Biochemist: The target is large ribosomal subunit protein uL24 from a Planctomycetaceae bacterium: MAIRIKVGDMVKVLAGDDREEGRVTSINHATRMVVVEGMNKVKKSVRRSQKNPRGGKLDKEMPLPISRVQFLCPSCGKGTRLGARVNADKSKVRHCKKCKWEEEISPARSN

The starting antibody Fv, with heavy (HC) and light (LC) chains each numbered sequentially, is: VH: EVHLVESGGGLVQPGRSLRLSCAASGFTFSSYWMHWVRQAPGKGLEWVSDINPQSDFIGYADSVKGRFTVSRDNAKNSLYLQMNSLRGEDTAIYYCAKGAVVTRYGSGLAMAVWGQGTTVTVSS VL: DIQMTQSPILLSASVGDRVTITCRASQSVSYFLNWYQQRTNGSPRLLIYAANRLHSGVPSRFSGSGSGTDFTLTINSLQPDDEADYYCQQSFGGDPVTFGAGTRLEIK

Here is the predicted structure of the unmutated complex.
Amino acid sequence: MAIRIKVGDMVKVLAGDDREEGRVTSINHATRMVVVEGMNKVKKSVRRSQKNPRGGKLDKEMPLPISRVQFLCPSCGKGTRLGARVNADKSKVRHCKKCKWEEEISPARSN
Amino acid sequence: EVHLVESGGGLVQPGRSLRLSCAASGFTFSSYWMHWVRQAPGKGLEWVSDINPQSDFIGYADSVKGRFTVSRDNAKNSLYLQMNSLRGEDTAIYYCAKGAVVTRYGSGLAMAVWGQGTTVTVSS
Amino acid sequence: DIQMTQSPILLSASVGDRVTITCRASQSVSYFLNWYQQRTNGSPRLLIYAANRLHSGVPSRFSGSGSGTDFTLTINSLQPDDEADYYCQQSFGGDPVTFGAGTRLEIK
């Protein structure tokens, strides 16, 4: 199954309050896990370093299964599942299933 | 060259029906959103309807909902507008329009190429 | 429905002028805003899409700006061929698509 959500997308977490929204900061395609800014935080122990001079426990955004998030459509503002299609010129498009929003995800290839 | 040619306009009485056609050429018709837009004499542009490549997402203006039906035949490169229960306020030039290439900004609802229009007059 | 308010309704200007036309949405449409030109007895022509992106084949003297609710079409160095009606159009949130009422640009 191709992952249709991309780094930089706004998503909402499906479990609990639907007002929990954030930007995808990373995707692991092998594990099908995403990290969402501000979500799924735990306190992690970190060693002192020049990057973390105070050390101790810091908030870390932990990965979530991609099945627990929905793309937040920039046009209709709703959490939605994404559709996809391949055009006759082989360009690929992802689209909102609740409104008319579409976005190219790969360009046409010359044949 | 991309070409859109509307046909099927004419003079009809209120309450009657008309079917508009738009013949498309010069592009891969099946890859684009298609739109109907009308313009009453001396007035501005009014969106009427649109339909996506797969015909599974269709929109109508409130003024025509329930009376007009848009469809497409991708094998014939043709867009249609079935107009039932016509009213005087439906009098207009009807344009067929091709959606723009979809980009990272979701621009398929920008109407990149327009036909010359076909005139519908609804009068007693 | 999202209402689009254009101003001015009528604009008179001379060749070489810089003119601006504004479009205001009744609620945010983000960048989902397009501009069209329609010359007398002609069909509409796309000028600008996604608020500020120039459509292929449109002269660079046309430009768009804005986001959210307030948008501007600018024509630098007005040419005789620019005498036309101009419309903005939003496609935010799907149905319905709405157009502004239009701006007529006349050349003195």

Structural biologist: Every structure and binding outcome here is predicted; nothing is measured.

Biochemist: True or false: HC Gly106Lys with LC Phe32Asn strengthens predicted binding.

Structural biologist: False; it is predicted to get far weaker. In the parent, HC Gly106 hydrogen-bonds backbone to backbone with target Glu102, and LC Phe32 rests against target Pro74, Ser75 and Trp101. The mutant has no reliable pose. Crowding at the glycine or loss of the aromatic ring could be responsible.

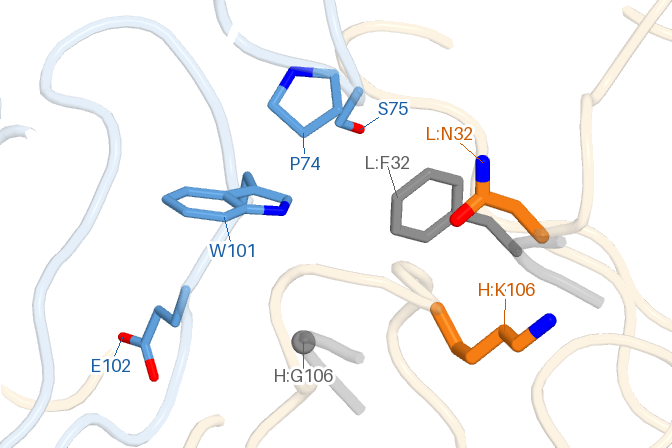
LC Phe32Asn and HC Gly106Lys, with old side chains gray, new ones orange, and target Pro74, Ser75, Trp101 and Glu102 blue. In every panel, a dashed line is a polar contact in that particular model; the text goes by what most predictions agree on, which may be fewer bonds.

Biochemist: In what direction, if any, would HC Asp50Asn with LC Phe32Trp move binding?

Structural biologist: Sharply downward, the predictions say, with no dependable placement. HC Asp50 forms a salt bridge with target Lys100, which neutral asparagine cannot keep. Tryptophan may also be too large at LC 32, so the blame cannot be divided.

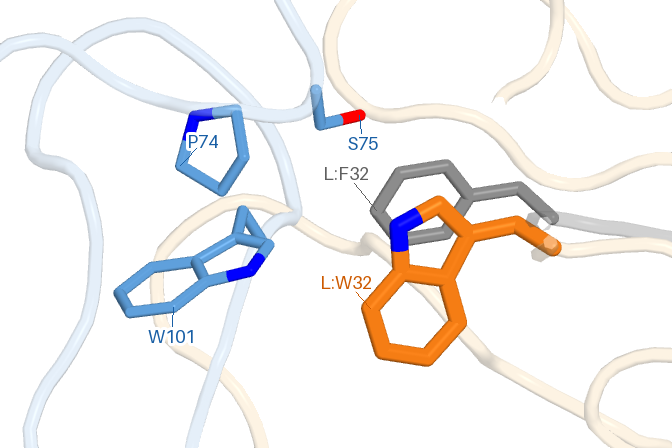
LC Phe32Trp laid onto the parent's pose, beside target Pro74, Ser75 and Trp101.

Biochemist: Is the HC Phe57Trp mutant expected to bind less well than the parent?

Structural biologist: No, about as well in the prediction. Either ring lies against target Lys98, Cys99 and Lys100, so the larger one seems to add little here. The parent stays.

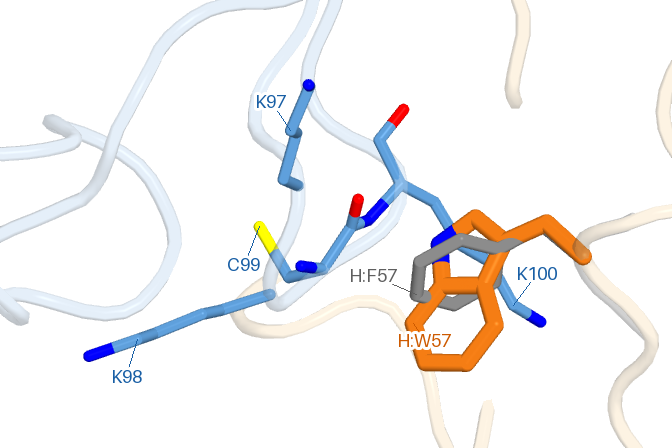
HC Phe57Trp beside target Lys97, Lys98, Cys99 and Lys100.

Biochemist: Say what HC Ser31Thr with LC Gly94Trp does to the interaction.

Structural biologist: It greatly loosens the modelled interaction. HC Ser31 sits against target Asn87, while LC Gly94 just grazes target Lys100. Replacing glycine with tryptophan is the more drastic change and might distort the loop, but the mutant's pose is too uncertain to tell.

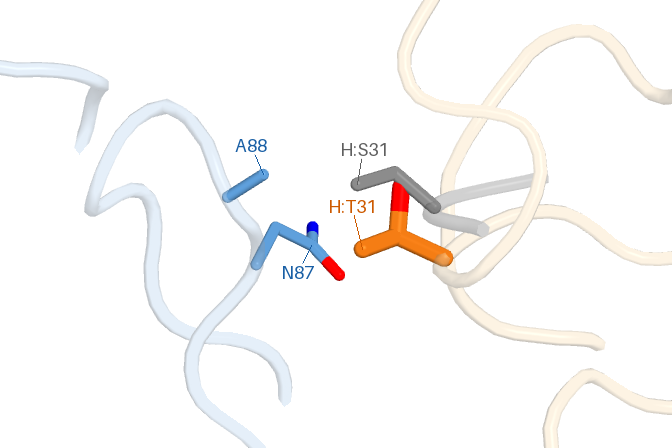
HC Ser31Thr laid onto the parent's pose, near target Asn87 and Ala88.

Biochemist: Does LC Gly93Met with LC Gly94Tyr help or hurt?

Structural biologist: It hurts predicted binding badly. LC Gly93 uses its backbone to hydrogen-bond with target Ser75, and the mutant finds no convincing pose. This glycine pair in the third LC loop probably allows a close approach that bulky side chains prevent.

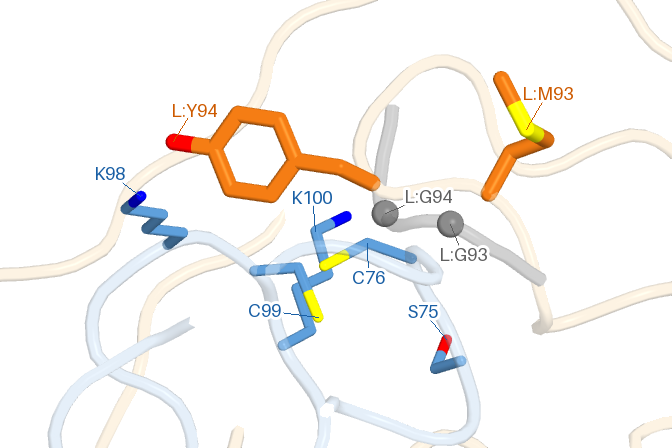
LC Gly93Met and Gly94Tyr with target Ser75, Cys76, Lys98, Cys99 and Lys100.

Biochemist: How would HC Leu109Lys change the interaction?

Structural biologist: It is expected to weaken it. The leucine packs against target Lys100. The new contacts are uncertain, but swapping a hydrophobic neighbor of that lysine for another positive charge plausibly brings repulsion.

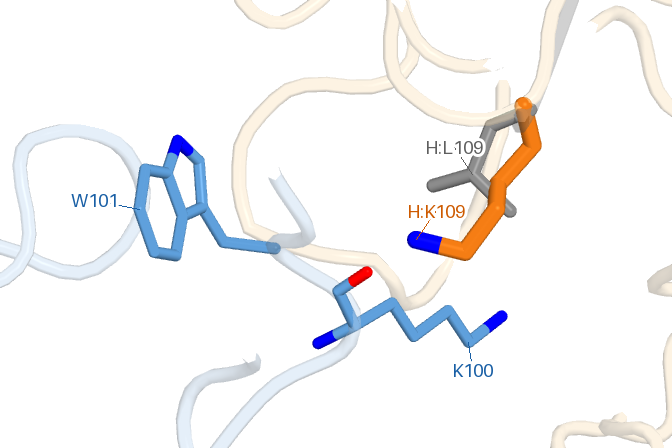
HC Leu109Lys laid onto the parent's pose, beside target Lys100 and Trp101.

Biochemist: True or false: HC Ser31Arg with HC Tyr105Ala strengthens predicted binding.

Structural biologist: False; computed binding is essentially unchanged. HC Arg31 keeps the contact with target Asn87, adding salt bridges to target Asp89 and Glu104 and hydrogen bonds to target Arg85 and Ser91. HC 105 goes from no stable contact to brushing target Trp101, while HC Thr28 loses target Ala88. Gains and losses may cancel, and exposed salt bridges often yield little because water competes. Neither mutation is kept.

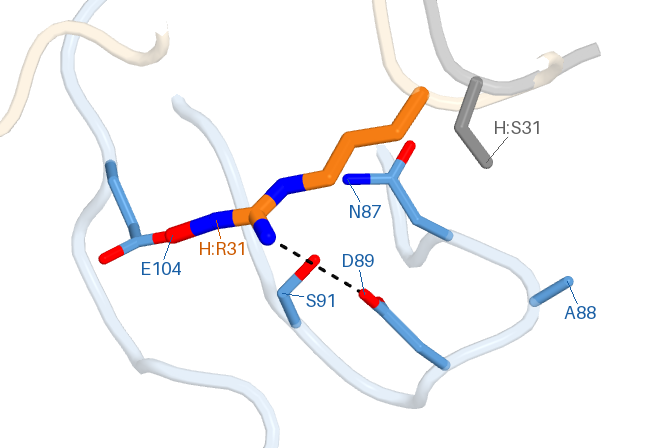
HC Ser31Arg with target Asn87, Ala88, Asp89, Ser91 and Glu104.

Biochemist: Which way, if at all, would HC Trp33Asn with HC Tyr105Lys move binding?

Structural biologist: Steeply downward in the prediction, leaving no trustworthy pose. HC Trp33 packs against target Lys100 and Glu102 and hydrogen-bonds to the latter. Asparagine offers much less surface, so I suspect that loss, though the lysine at HC 105 may contribute.

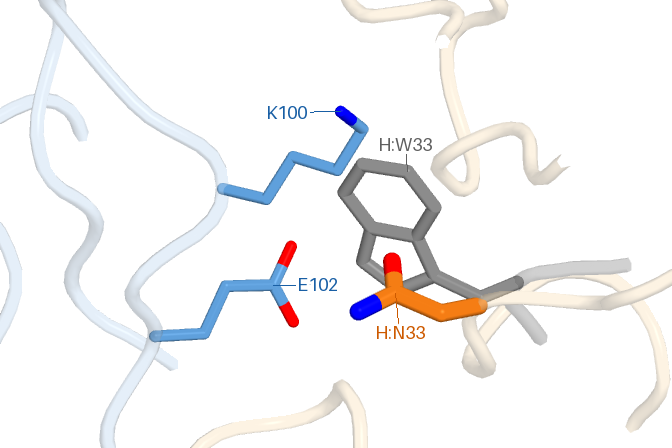
HC Trp33Asn beside target Lys100 and Glu102.

Biochemist: Is the mutant with HC Trp33Asp and HC Arg104Leu predicted to bind less well than the parent?

Structural biologist: Yes, far less well, and its modelled placement is unreliable. HC Arg104 only skims target Glu103 and Glu104. The tryptophan is lost again, and both mutations make the binder more negative near target glutamates, which is probably unfavorable.

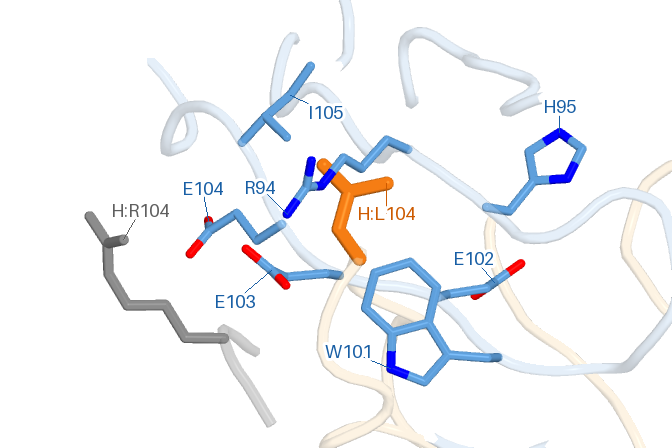
HC Arg104Leu laid onto the parent's pose, with target residues including Glu102, Glu103 and Glu104.

Biochemist: Say what HC Ser30Gly does to the interaction.

Structural biologist: It tightens the predicted interaction. The serine has no lasting target contact, whereas glycine lightly touches target Asn87 and Ala88, and HC Thr28 gains packing against target Asp89. Removing the side chain may let the first HC loop settle closer. This mutant becomes the parent.

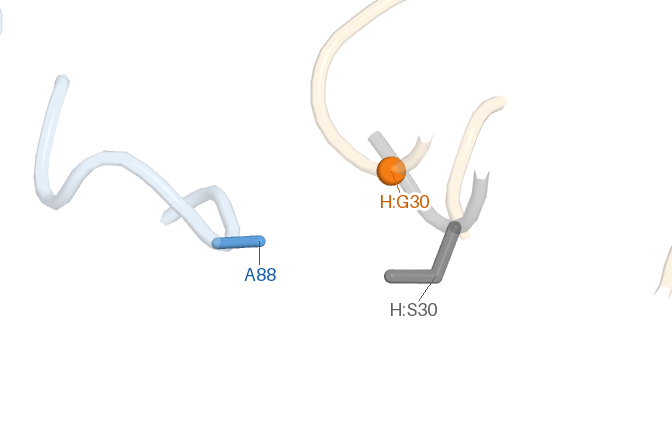
HC Ser30Gly near target Ala88.

Biochemist: Does HC Val102Asn with LC Gly93Tyr help or hurt?

Structural biologist: It hurts greatly, by prediction, and no clear pose emerges. In this parent, HC Val102 lies against target Glu102 and Glu103, and LC Gly93 hydrogen-bonds to target Ser75. Asparagine may spoil the packing, or tyrosine may obstruct the backbone's approach.

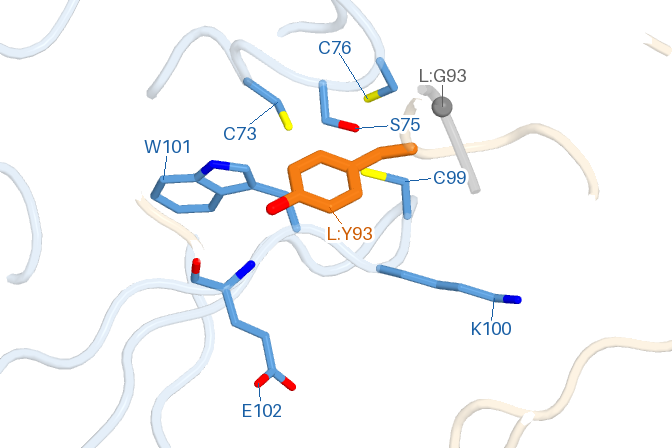
LC Gly93Tyr laid onto the parent's pose, with target residues including Ser75, Cys76 and Lys100.

Biochemist: How would HC Gly30Ser with LC Asn52Asp change the interaction?

Structural biologist: It is predicted to weaken it. Restoring serine removes the light contacts at HC 30 and the packing of HC Thr28 against target Asp89, although the HC Ser31 backbone gains a hydrogen bond to target Arg85. LC 52 has no steady contact either way. The reversal likely matters, but this pair cannot separate the effects.

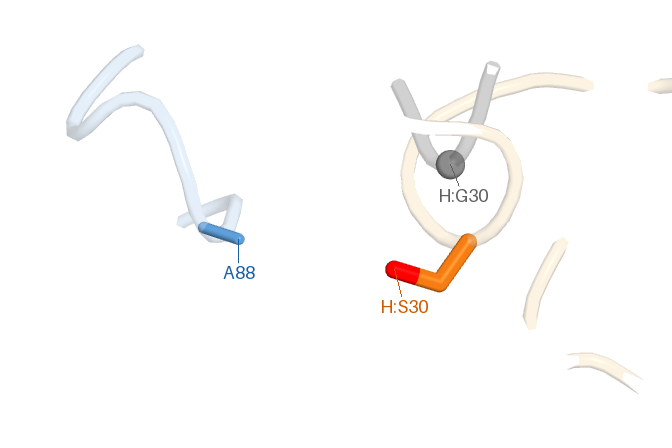
HC Gly30Ser near target Ala88.

Biochemist: True or false: HC Asn52Glu with HC Arg104Asn strengthens predicted binding.

Structural biologist: False; modelled binding gets much weaker, without a credible pose. In the parent, HC Asn52 grazes target Arg85 and HC Arg104 leans on target Glu103. Both mutants lacking this arginine fare badly, suggesting its charge suits that acidic stretch, but each carries a second mutation.

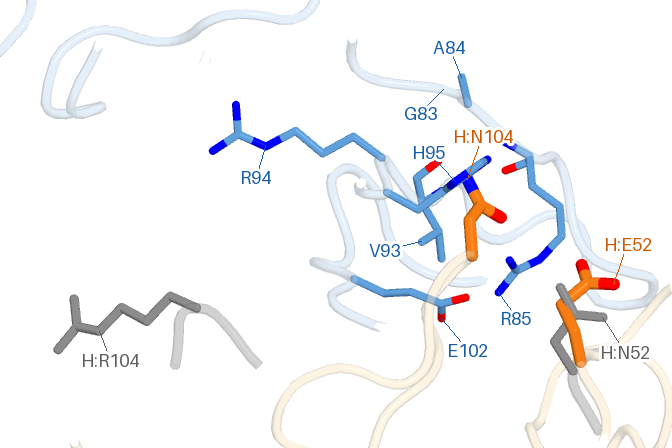
HC Arg104Asn and Asn52Glu laid onto the parent's pose, with target residues including Arg85, Arg94 and Glu102.

Biochemist: In what direction, if any, would LC Asn52Asp alone move binding?

Structural biologist: Downward, as computed. Neither residue makes a consistent target contact, so the contacts don't explain it. The aspartate may therefore share the blame for the earlier decline alongside HC Gly30Ser.

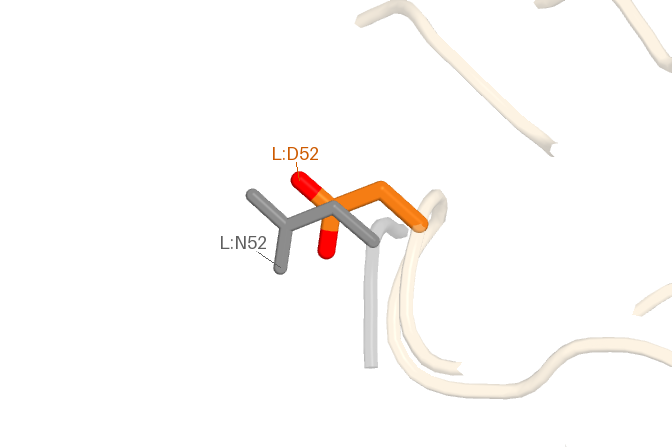
LC Asn52Asp, with no target residue close enough to be drawn.

Biochemist: Is the mutant with HC Phe57Trp and HC Gly108Pro expected to bind less well than the parent?

Structural biologist: No, it is predicted to bind better. HC Phe57 touches target Lys98 and Cys99 in this parent, and tryptophan also reaches target Lys97 and Lys100. HC Pro108 packs against target Glu102, where glycine has no steady contact, and HC Val102 gains a backbone-to-backbone hydrogen bond with target Glu104. Since the tryptophan alone is neutral in the starting design, proline may help by stiffening the third HC loop, but it is not tested alone. Both mutations carry forward.

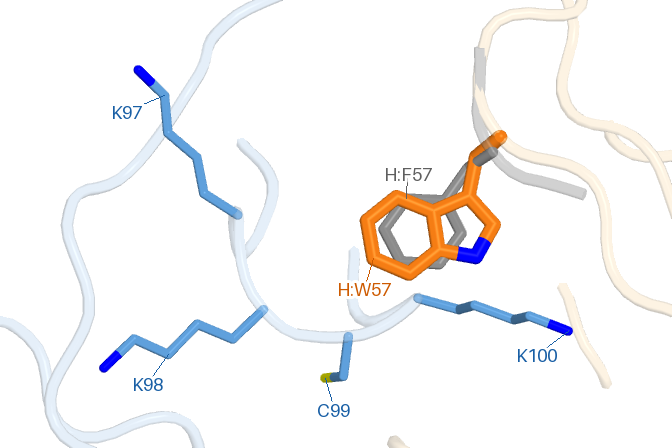
HC Phe57Trp with target Lys97, Lys98, Cys99 and Lys100.

Biochemist: Say what HC Val101Pro with LC Phe92Met does to the interaction.

Structural biologist: It tightens the modelled interaction, and both are kept. HC 101 makes no stable contact before or after. LC Met92 retains target Ser75 but gives up target Cys76. LC Asp95 recovers a salt bridge to target Lys100 seen in the starting design, while LC Gly93 loses its bond to the backbone of target Ser75. Loop reshaping could explain the gain, but neither mutation can be credited alone.

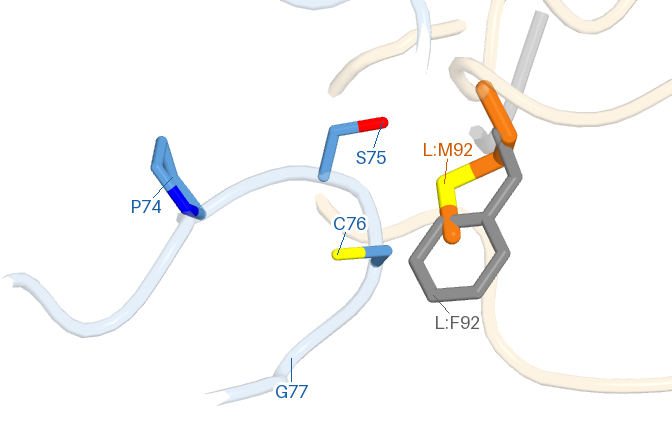
LC Phe92Met beside target Pro74, Ser75, Cys76 and Gly77.

Biochemist: Which design is best overall?

Structural biologist: The one combining HC Ser30Gly, Phe57Trp, Val101Pro and Gly108Pro with LC Phe92Met. Its predicted binding is far better than the starting design's, with moderate confidence in the interface. Its sequence is: VH: EVHLVESGGGLVQPGRSLRLSCAASGFTFGSYWMHWVRQAPGKGLEWVSDINPQSDWIGYADSVKGRFTVSRDNAKNSLYLQMNSLRGEDTAIYYCAKGAPVTRYGSPLAMAVWGQGTTVTVSS VL: DIQMTQSPILLSASVGDRVTITCRASQSVSYFLNWYQQRTNGSPRLLIYAANRLHSGVPSRFSGSGSGTDFTLTINSLQPDDEADYYCQQSMGGDPVTFGAGTRLEIK

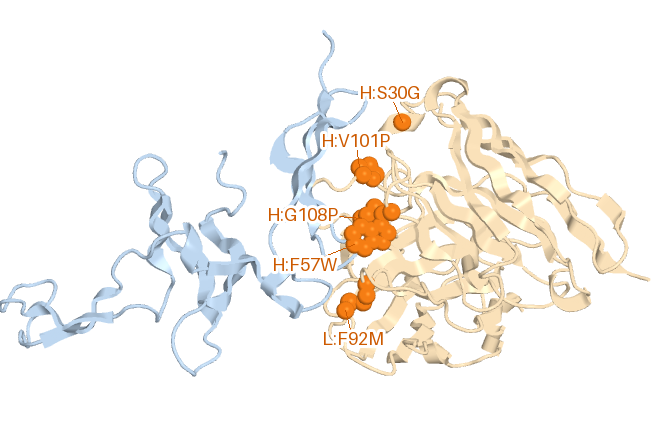
The final complex, with the target pale blue, the binder pale orange and side chains that differ from the start as orange spheres.

Biochemist: What does this target want from a binder?

Structural biologist: The predictions favor surrounding target Lys100 with negative charges, from HC Asp50 and LC Asp95, and with aromatic or hydrophobic surfaces, from HC Trp33, HC Leu109 and a ring at HC 57. The target's acidic strand, Glu102 to Glu104, is met by packing from HC Trp33, Val102, Thr103 and Pro108, with hydrogen bonds from that tryptophan and the valine's backbone.

On one flank, they favor glycine at HC 30, with HC Thr28 and Ser31 against target Asn87 to Asp89, and HC Pro53 and Gln54 against target Arg85. On the other, LC Phe32, Met92 and the Gly93 backbone gather around target Ser75.

They disfavor lysine at HC 109 and aspartate at LC 52. With less certainty, because the evidence comes from paired mutations, they also argue against bulk at LC 93, LC 94 or HC 106, and against replacing HC Trp33, HC Asp50, HC Arg104 or LC Phe32.